The target was the molybdopterin synthase sulfur carrier subunit from Alteromonadaceae, a small protein of molybdenum cofactor biosynthesis. Its site was a largely helical, glutamine-rich surface, and the binder was an antibody Fv. No experimental measurements were involved: all structures and binding effects were computational predictions.

Target: MIKVLFFAQLRETLGTEQCEVELDSCTINELKQQLIQSQPEWQQALTQANLLVAVNQAMANGQTVVKAGDEVALFPPVTGG

Starting Fv, the initial lead: VH: QVQLKESGPGLVAPSQSLSITCTVSGFSLTSYLVNWVRQPPGKGLEWLGMIQRDGTTHYNSALKSRLSISKDNSKSQVFLKMNSLHTDDTARYYCARDYFQRLDYWGQGTTLTVSS VL: DIQMTQSPASLSASVGETVTITCRASGNYQLLFAWYQQKQGKSPQLLVYYIDELADGVPSRFSGSGSGTQYSLKINSLQPEDFGSYYCQHIYGNIWTFGGGTKLEIK

The predicted pose of the binder on its target:
């Protein structure tokens, strides 16, 4: 199981704080596709540019490989001002 | 080795029904999705629909009333059925493996001709 | 439903040239985007997925880009094996849509 945590406005947009995904291994970009296939209403939120990601509390990117037992945190993009 | 192979009737009369079987090997239908795509002679690709791991289906809205996709995980087979055939349904029909929303392996396709 | 217009419908080019194929969507959505190549008489093959990621074995002379309403496939330094048909494809809400195709022919 990969544990996925949603932070800030993503929680309200997606209607949940977390979910679990039963996968052995995938990239972050692949994990997003799995989430979208299961919850197609999440597509716009999960594909927005500059969505931030951390894996086991370390900043990561769309190419980062995650495995069962990992914790993935997703944050909305930072809006500069 | 991942393979998909389509098998169908070849020639069908108008108003009849189509049944095509996609037999897969090298992967499990409990782990991967399958999409169906057709291509009329000399024309482009048209998505027909897909079946998810749990059996949930999605269809091209223009064809939805005539399409049915199902599968048998234990036999490694995915089935495409289409009712009320027209000559416009003449095409090559493909099944393809859906890996995280990309079609990474395709069958060779099987030709359907709809003609009286 | 999101409509998609692929252009050009056909294109003649010489080996060594650089070409660009474009797909435009009818709405400004974040689309899941891919490109497929189909050589004459063969099944389609995946070239680019997730807008700009190359599929395994695809040469680096291929590149994808885009966002919003416009997505492009660029082929640098065309090779003889690149001639064939190209299709863009997007996904929205688990519905898949292919572009009308571009036939790339040798000049």
């Amino acid at each position: 199981m990969i544990k996925v945590l949603f932070f800030a406005q993503l929680r309200e947009t997606l209607g949940t704080e977390q979910c679990e995904v039963e996968l052995d291994s995938c990239t972050i970009n692949e994990l997003k596709q799995q989430l979208i296939q299961s919850q197609p209403e999440w597509q716009q939120a999960l594909t927005q540019a500059n969505l931030l990601v951390a894996v086991n509390q370390a900043m990561a990117n769309g190419q980062t490989v995650v495995k069962a037992g990992d914790e993935v945190a997703l944050f909305p993009p930072v809006t500069g001002g | 080795q991942v393979q998909l192979k389509e098998s169908g009737p070849g020639l069908v009369a108008p108003s009849q029904s189509l049944s095509i079987t996609c037999t897969v090997s090298g992967f499990s239908l409990t782990s991967y999705l399958v999409n169906w795509v057709r291509q009329p002679p000399g024309k482009g690709l048209e998505w027909l629909g897909m079946i998810q791991r749990d059996g949930t289906t999605h269809y091209n809205s223009a064809l939805k009333s005539r399409l049915s996709i199902s599968k048998d995980n234990s036999k490694s087979q995915v089935f495409l059925k289409m009712n009320s055939l027209h000559t416009d349904d003449t095409a090559r029909y493909y099944c393809a493996r859906d890996y995280f929303q990309r079609l990474d392996y395709w069958g060779q396709g099987t030709t359907l001709t709809v003609s009286s | 439903d999101i409509q998609m217009t692929q252009s050009p419908a056909s294109l003649s080019a010489s080996v060594g040239e650089t070409v660009t194929i474009t797909c435009r969507a009818s709405g400004n959505y974040q689309l899941l985007f891919a490109w497929y190549q189909q050589k004459q008489g063969k099944s389609p093959q995946l070239l680019v997925y997730y807008i700009d990621e190359l599929a395994d074995g695809v040469p680096s002379r291929f590149s994808g880009s885009g966002s919003g309403t416009q997505y492009s496939l660029k082929i640098n330094s065309l090779q003889p094996e690149d001639f064939g048909s190209y299709y863009c494809q997007h996904i929205y809400g688990n519905i898949w849509t292919f572009g009308g195709g571009t036939k790339l022919e040798i000049k």

Antibody residues carry H: or L: for the heavy or light chain and are numbered sequentially along each. Unprefixed residues belong to the target.

## Mutant 1

H:Phe100 to Thr, L:Tyr50 to His and L:Glu53 to Ser were predicted to be strongly unfavorable for binding. In the current lead, H:Phe100 (CDR-H3) lay against Leu23, Cys26, Glu30 and Gln34. In CDR-L2, L:Tyr50 covered Asn29, Glu30 and Gln33, while L:Glu53 hydrogen-bonded to Asn29 and Gln63. All three side chains shrank, and the mutant could not be placed reliably.

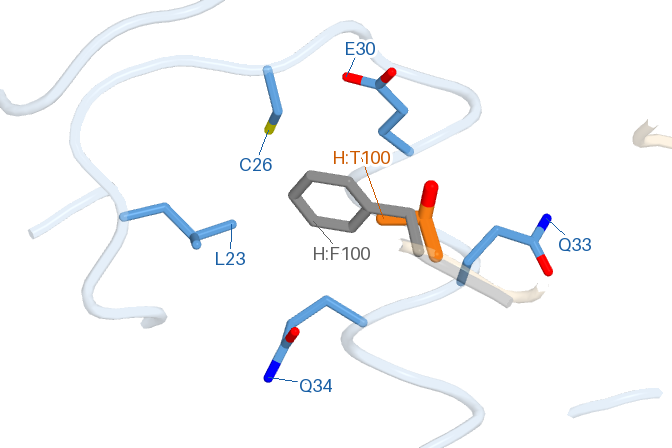
H:Phe100 to Thr, overlaid on the earlier pose near Leu23, Cys26, Glu30 and Gln34, with the old side chain gray, the new orange and the target blue. Throughout, dashed lines are the polar contacts of just the one model drawn; a bond that most other predictions lack is treated as absent in the text.

## Mutant 2

With L:Tyr50 to Thr, modelled binding was worse. Threonine traded the ring's packing for a hydrogen bond to Gln33, while the bonds from H:Gln101 to Gln33 and L:Glu53 to Asn29 disappeared. The ring may have supported its neighbors as well as covering the helix.

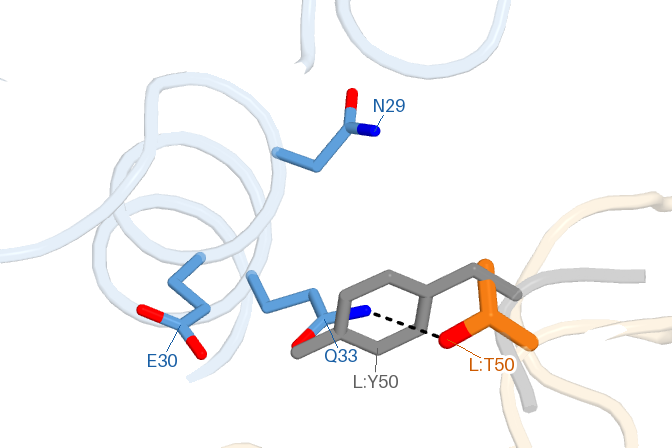
L:Tyr50 to Thr beside Asn29, Glu30 and Gln33.

## Mutant 3

L:Asn94 to Tyr probably impaired binding severely, according to the model. This CDR-L3 asparagine had hydrogen-bonded to the Gln37 backbone and rested on Pro40. No dependable pose emerged with tyrosine, which may have been too long to make that bond.

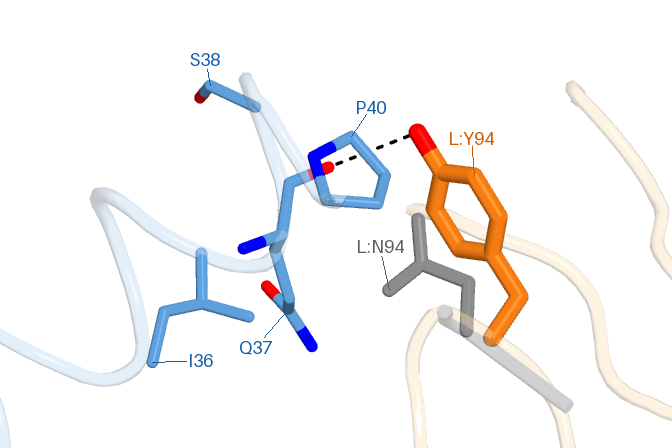
L:Asn94 to Tyr near Ile36, Gln37, Ser38 and Pro40.

## Mutant 4

Carrying L:Glu53 to Asn, the modelled complex appeared far less stable than the current lead. Glutamate had bonded to both Asn29 and Gln63, whereas asparagine only grazed Gln63. Bridging the two amides seemed to require glutamate's reach, its charge or both.

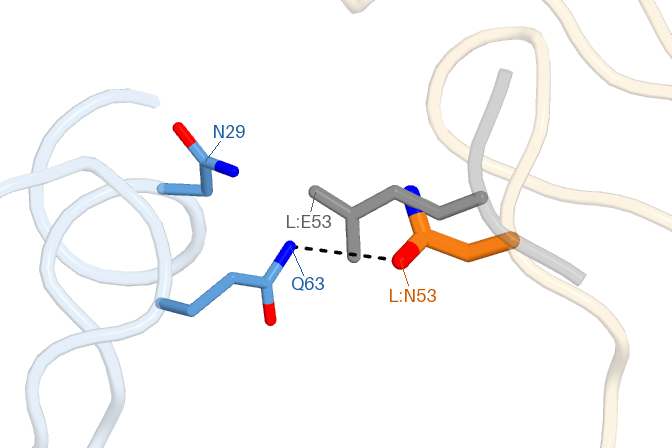
L:Glu53 to Asn with Asn29 and Gln63.

## Mutant 5

Once L:Gln30 to Ile was in the sequence, expected affinity was much lower. This CDR-L1 residue had bonded to Gln43 and Gln44 through its backbone and leaned on Thr47. The mutant's pose was uncertain, but a branched, nonpolar side chain may have disturbed that backbone arrangement.

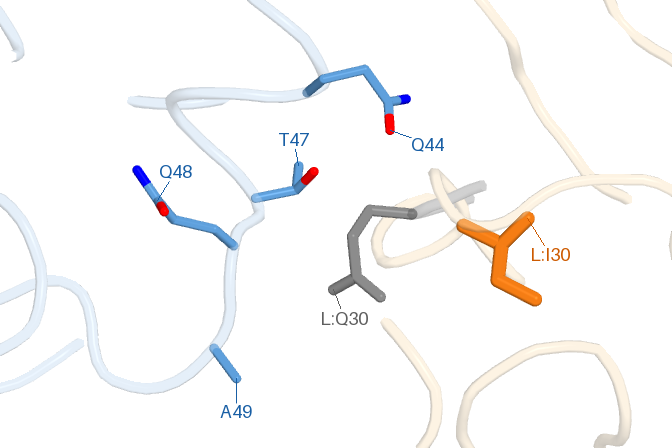
L:Gln30 to Ile, overlaid on the earlier pose near Gln44 and Thr47.

## Mutant 6

Predicted affinity after H:Leu33 to Arg, L:Gln30 to Asn and L:Glu53 to Ser was greatly reduced. H:Leu33 (CDR-H1) had packed against Gln37. The mutant put a long, charged residue there, shortened the amide at L:30 and removed the carboxylate linking Asn29 and Gln63. No reliable pose was found, and the three effects could not be separated.

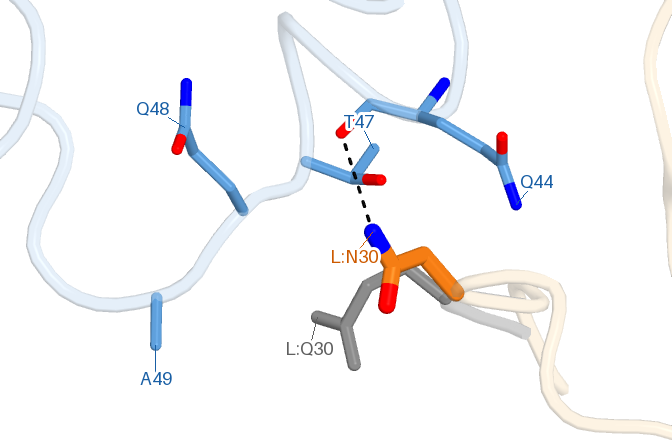
L:Gln30 to Asn near Gln44, Thr47, Gln48 and Ala49.

## Mutant 7

H:Leu33 to Tyr, H:Asp98 to Glu and L:Tyr92 to Phe were together computed to be highly unfavorable. Both heavy-chain residues had met Gln37, the aspartate through a hydrogen bond, while L:Tyr92 had lain against Gln43 and Gln44. Enlarging two neighbors of Gln37 may have crowded it, although the pose was too uncertain to tell.

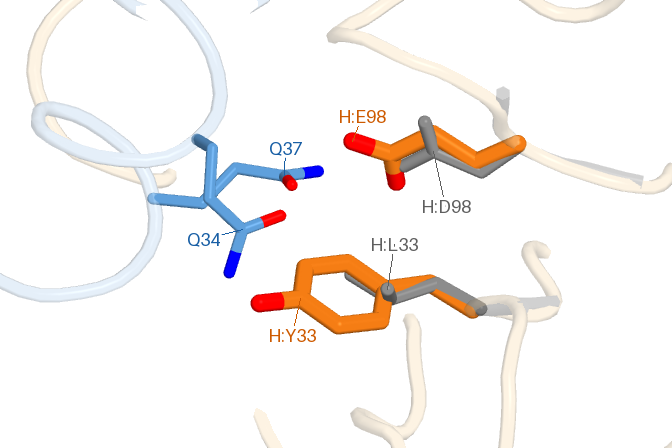
H:Leu33 to Tyr and H:Asp98 to Glu, overlaid on the earlier pose near Gln34 and Gln37.

## Mutant 8

With H:Leu33 to Asp, L:Leu32 to Met and L:Glu53 to Tyr, predicted binding was far worse. H:Asp33 hydrogen-bonded to Gln37, and L:Tyr53 bonded to Gln63 but not Asn29. L:Met32 kept leucine's contact with Gln33 but exchanged Gln43 and Thr47 for Ile36.

H:Gln52 gained packing on Gln37, but H:Phe100 lost Gln34, and H:Gln101 lost both its Gln33 bond and its Gln37 packing. The new contacts apparently could not offset a loosened CDR-H3.

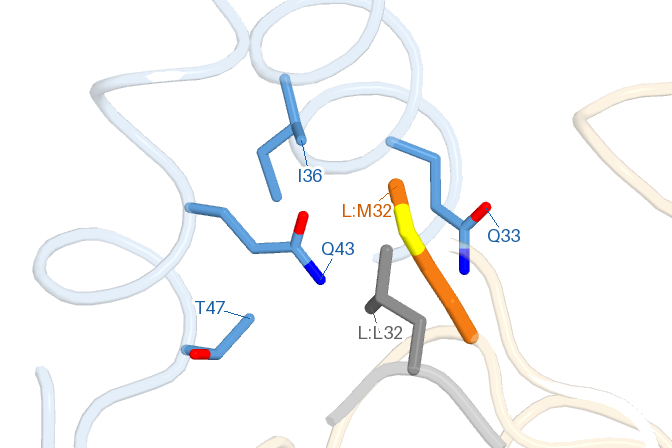
L:Leu32 to Met among Gln33, Ile36, Gln43 and Thr47.

## Mutant 9

L:Gln30 to Asn probably improved binding, the model indicated. The residue kept its backbone bond to Gln43, while its side chain now bonded to the Gln44 backbone and packed against that residue, a contact L:Tyr92 gave up. One carbon less seemed to position the amide better. This mutant became the current lead, and it suggested that mutant 6 had suffered from its other replacements.

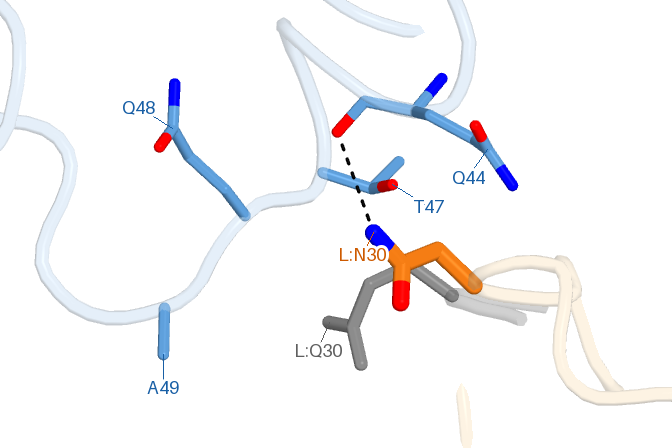
L:Gln30 to Asn beside Gln44 and Thr47.

## Mutant 10

Carrying L:Asn30 to Ser, the predicted complex appeared less stable than the current lead. The bonds to Gln43 and Gln44 vanished, leaving a faint contact with Thr47. Serine was polar but presumably too short to stand in for the amide.

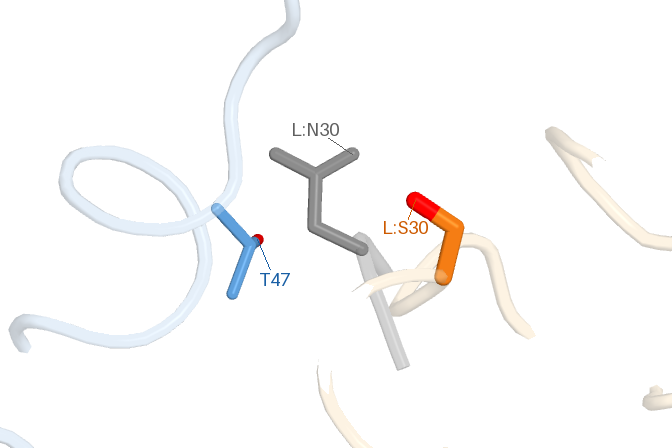
L:Asn30 to Ser near Thr47, with the old binder overlaid on the new pose.

## Mutant 11

Once L:Asn94 to Tyr entered the current lead, expected affinity was far lower. Tyrosine still touched Pro40 but made no bond to the Gln37 backbone, and L:Asn30 lost its packing on Gln44. Together with mutant 3, this argued that a ring on Pro40 could not substitute for the small amide.

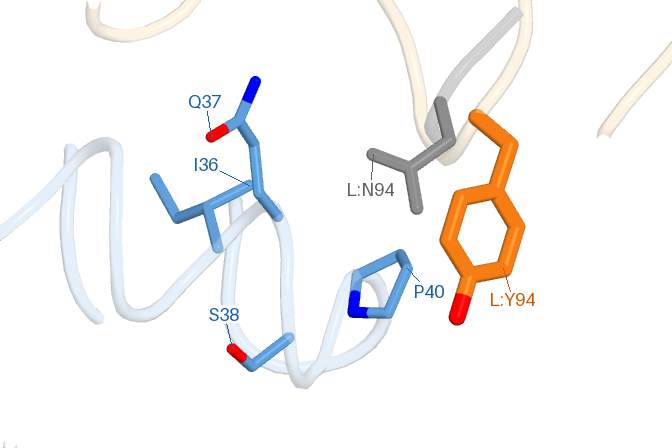
L:Asn94 to Tyr beside Gln37 and Pro40.

## Mutant 12

Computed affinity after H:Gln101 to Leu, L:Asn30 to Gln and L:Leu31 to Ile was sharply reduced. H:Gln101 had bonded to Gln33, L:Asn30 had held Gln43 and Gln44, and L:Leu31 had brushed Gln43. The antibody now adopted another pose, with H:Leu101 on Met59 and Phe75, L:Gln30 on Leu52, and L:Ile31 on Phe75 and Pro76. These hydrophobic contacts seemed a poor exchange for the polar network.

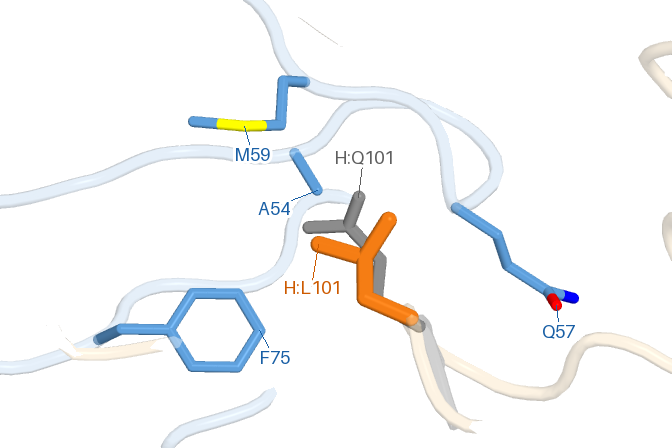
H:Gln101 to Leu near Met59 and Phe75, with the old binder overlaid on the new pose.

## Mutant 13

H:Asp98 to Ser was predicted to be roughly neutral for binding. In the current lead the aspartate only skimmed Gln37, and serine, in a different pose, only skimmed Gln57. These slight contacts did not explain why the two poses fared alike, and the replacement was not kept.

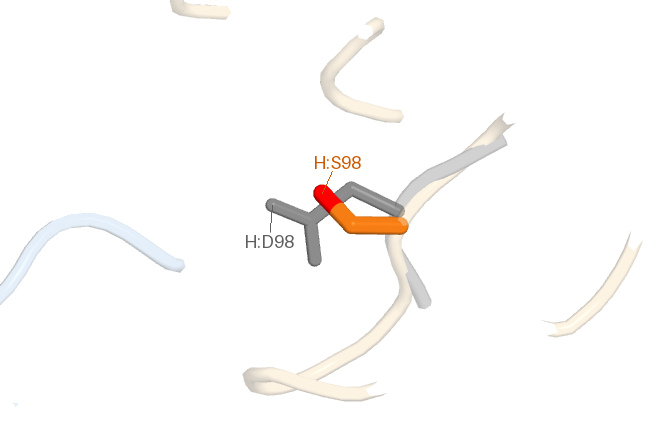
H:Asp98 to Ser, with the old binder overlaid on the new pose and no target residue close enough to draw.

## Mutant 14

With H:Arg53 to Leu, L:Tyr29 to Ile and L:Tyr50 to Trp, modelled binding was much worse. Leucine forfeited the CDR-H2 hydrogen bond to Gln34 and found no lasting partner. L:29 shifted a marginal contact from Gln44 to Gln43, and tryptophan covered the same residues as L:Tyr50.

L:Leu31 gained Thr47 and L:Leu32 gained Ile36, but H:Phe100 and H:Gln101 lost the same contacts as in mutant 8. A weakened heavy-chain grip was again a plausible cause.

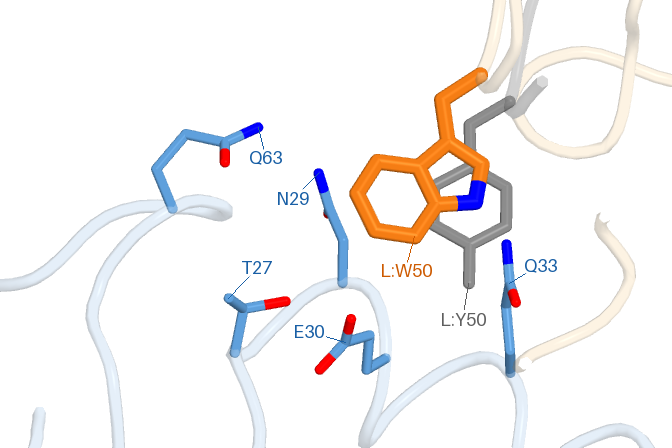
L:Tyr50 to Trp beside Asn29, Glu30 and Gln33.

## Mutant 15

L:Tyr29 to Arg, L:Leu32 to Ile and L:Tyr92 to Leu probably improved binding, by the model's estimate. Arginine packed against Gln44, which tyrosine had hardly reached. Isoleucine added Ile36 while keeping Gln33 and Gln43. L:Leu92 touched Gln43 and Gln44 lightly, where tyrosine had packed on Gln43. Closer CDR-L1 packing may have outweighed that loss, though no replacement was tested alone. All three passed into the current lead.

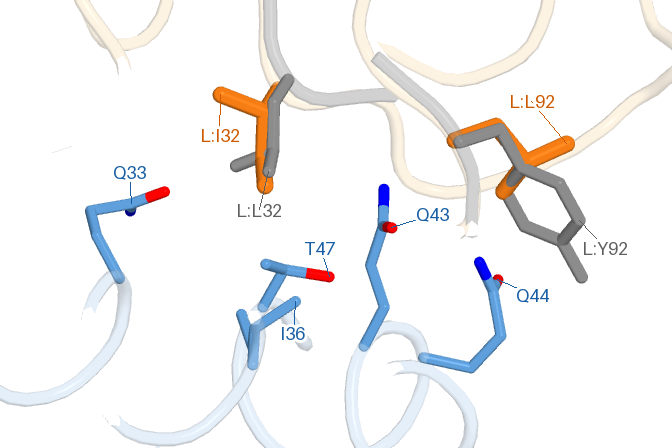
L:Leu32 to Ile and L:Tyr92 to Leu among Gln33, Ile36, Gln43 and Gln44.

## Mutant 16

Carrying L:Leu31 to Tyr, L:Tyr50 to Asp and L:Leu92 to Ile, the modelled complex appeared less stable than the current lead. L:31 and L:92 remained marginal contacts. Aspartate reduced the ring's broad packing to a glancing touch on Gln33, and may have been repelled by Glu30.

H:Gln52 and H:Asp98 gained bonds to Gln37, and L:Asn94 gained packing on Pro40. However, the bonds from H:Arg53 to Gln34 and L:Glu53 to Asn29 broke, and H:Gln101 lost its packing on Gln33, partly echoing mutant 2.

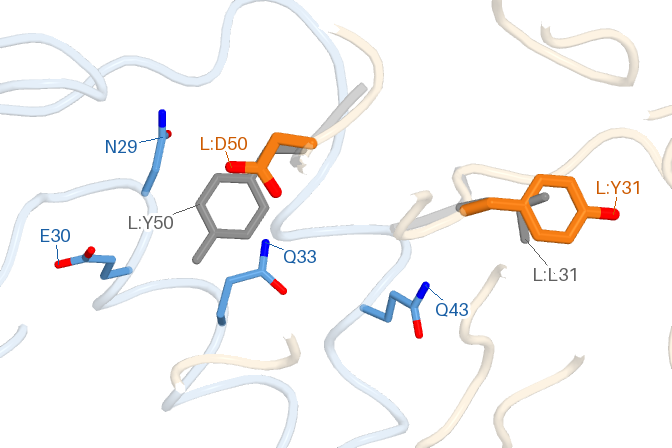
L:Tyr50 to Asp and L:Leu31 to Tyr near Asn29, Glu30, Gln33 and Gln43.

## The final design

Mutant 15 was the best overall, combining L:Tyr29 to Arg, L:Gln30 to Asn, L:Leu32 to Ile and L:Tyr92 to Leu. It was predicted to bind far better than the starting Fv, through a confidently modelled interface.

Final sequence: VH: QVQLKESGPGLVAPSQSLSITCTVSGFSLTSYLVNWVRQPPGKGLEWLGMIQRDGTTHYNSALKSRLSISKDNSKSQVFLKMNSLHTDDTARYYCARDYFQRLDYWGQGTTLTVSS VL: DIQMTQSPASLSASVGETVTITCRASGNRNLIFAWYQQKQGKSPQLLVYYIDELADGVPSRFSGSGSGTQYSLKINSLQPEDFGSYYCQHILGNIWTFGGGTKLEIK

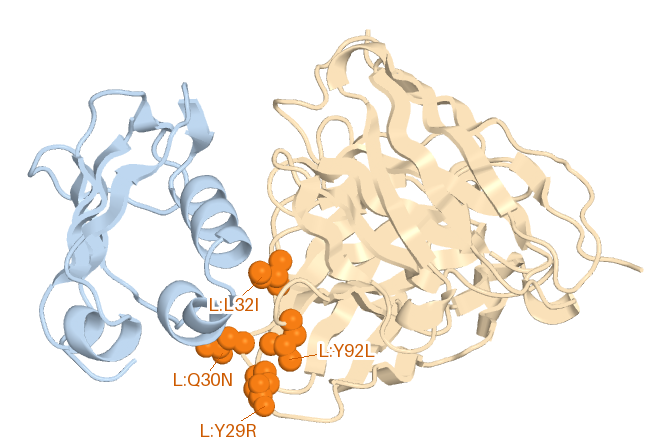
The whole complex, with the target pale blue, the binder pale orange and the side chains changed from the start as orange spheres.

Against this target, the predictions favored aromatic cover for the helix from Asn29 to Gln37, through H:Phe100 and L:Tyr50, surrounded by polar partners. H:Arg102 formed a salt bridge with Glu30, H:Gln101 bonded to Gln33, H:Arg53 bonded to Gln34, and L:Glu53 bridged Asn29 and Gln63. Aliphatic H:Leu33 and L:Ile32 packed on Gln37 and Ile36, respectively. The heavy-chain preferences were less certain, since none of those positions was replaced alone.

Toward Gln43 and Gln44, the favored arrangement used backbone bonds from L:30, L:Ile91 and L:Gly93, with L:Arg29 packing alongside. Asparagine suited both L:30 and L:94, where its short amide could bond to the target's backbone.

The predictions argued against a small residue at L:50, losing the glutamate at L:53, isoleucine or serine at L:30, tyrosine at L:94, and gaining peripheral contacts at the expense of CDR-H3.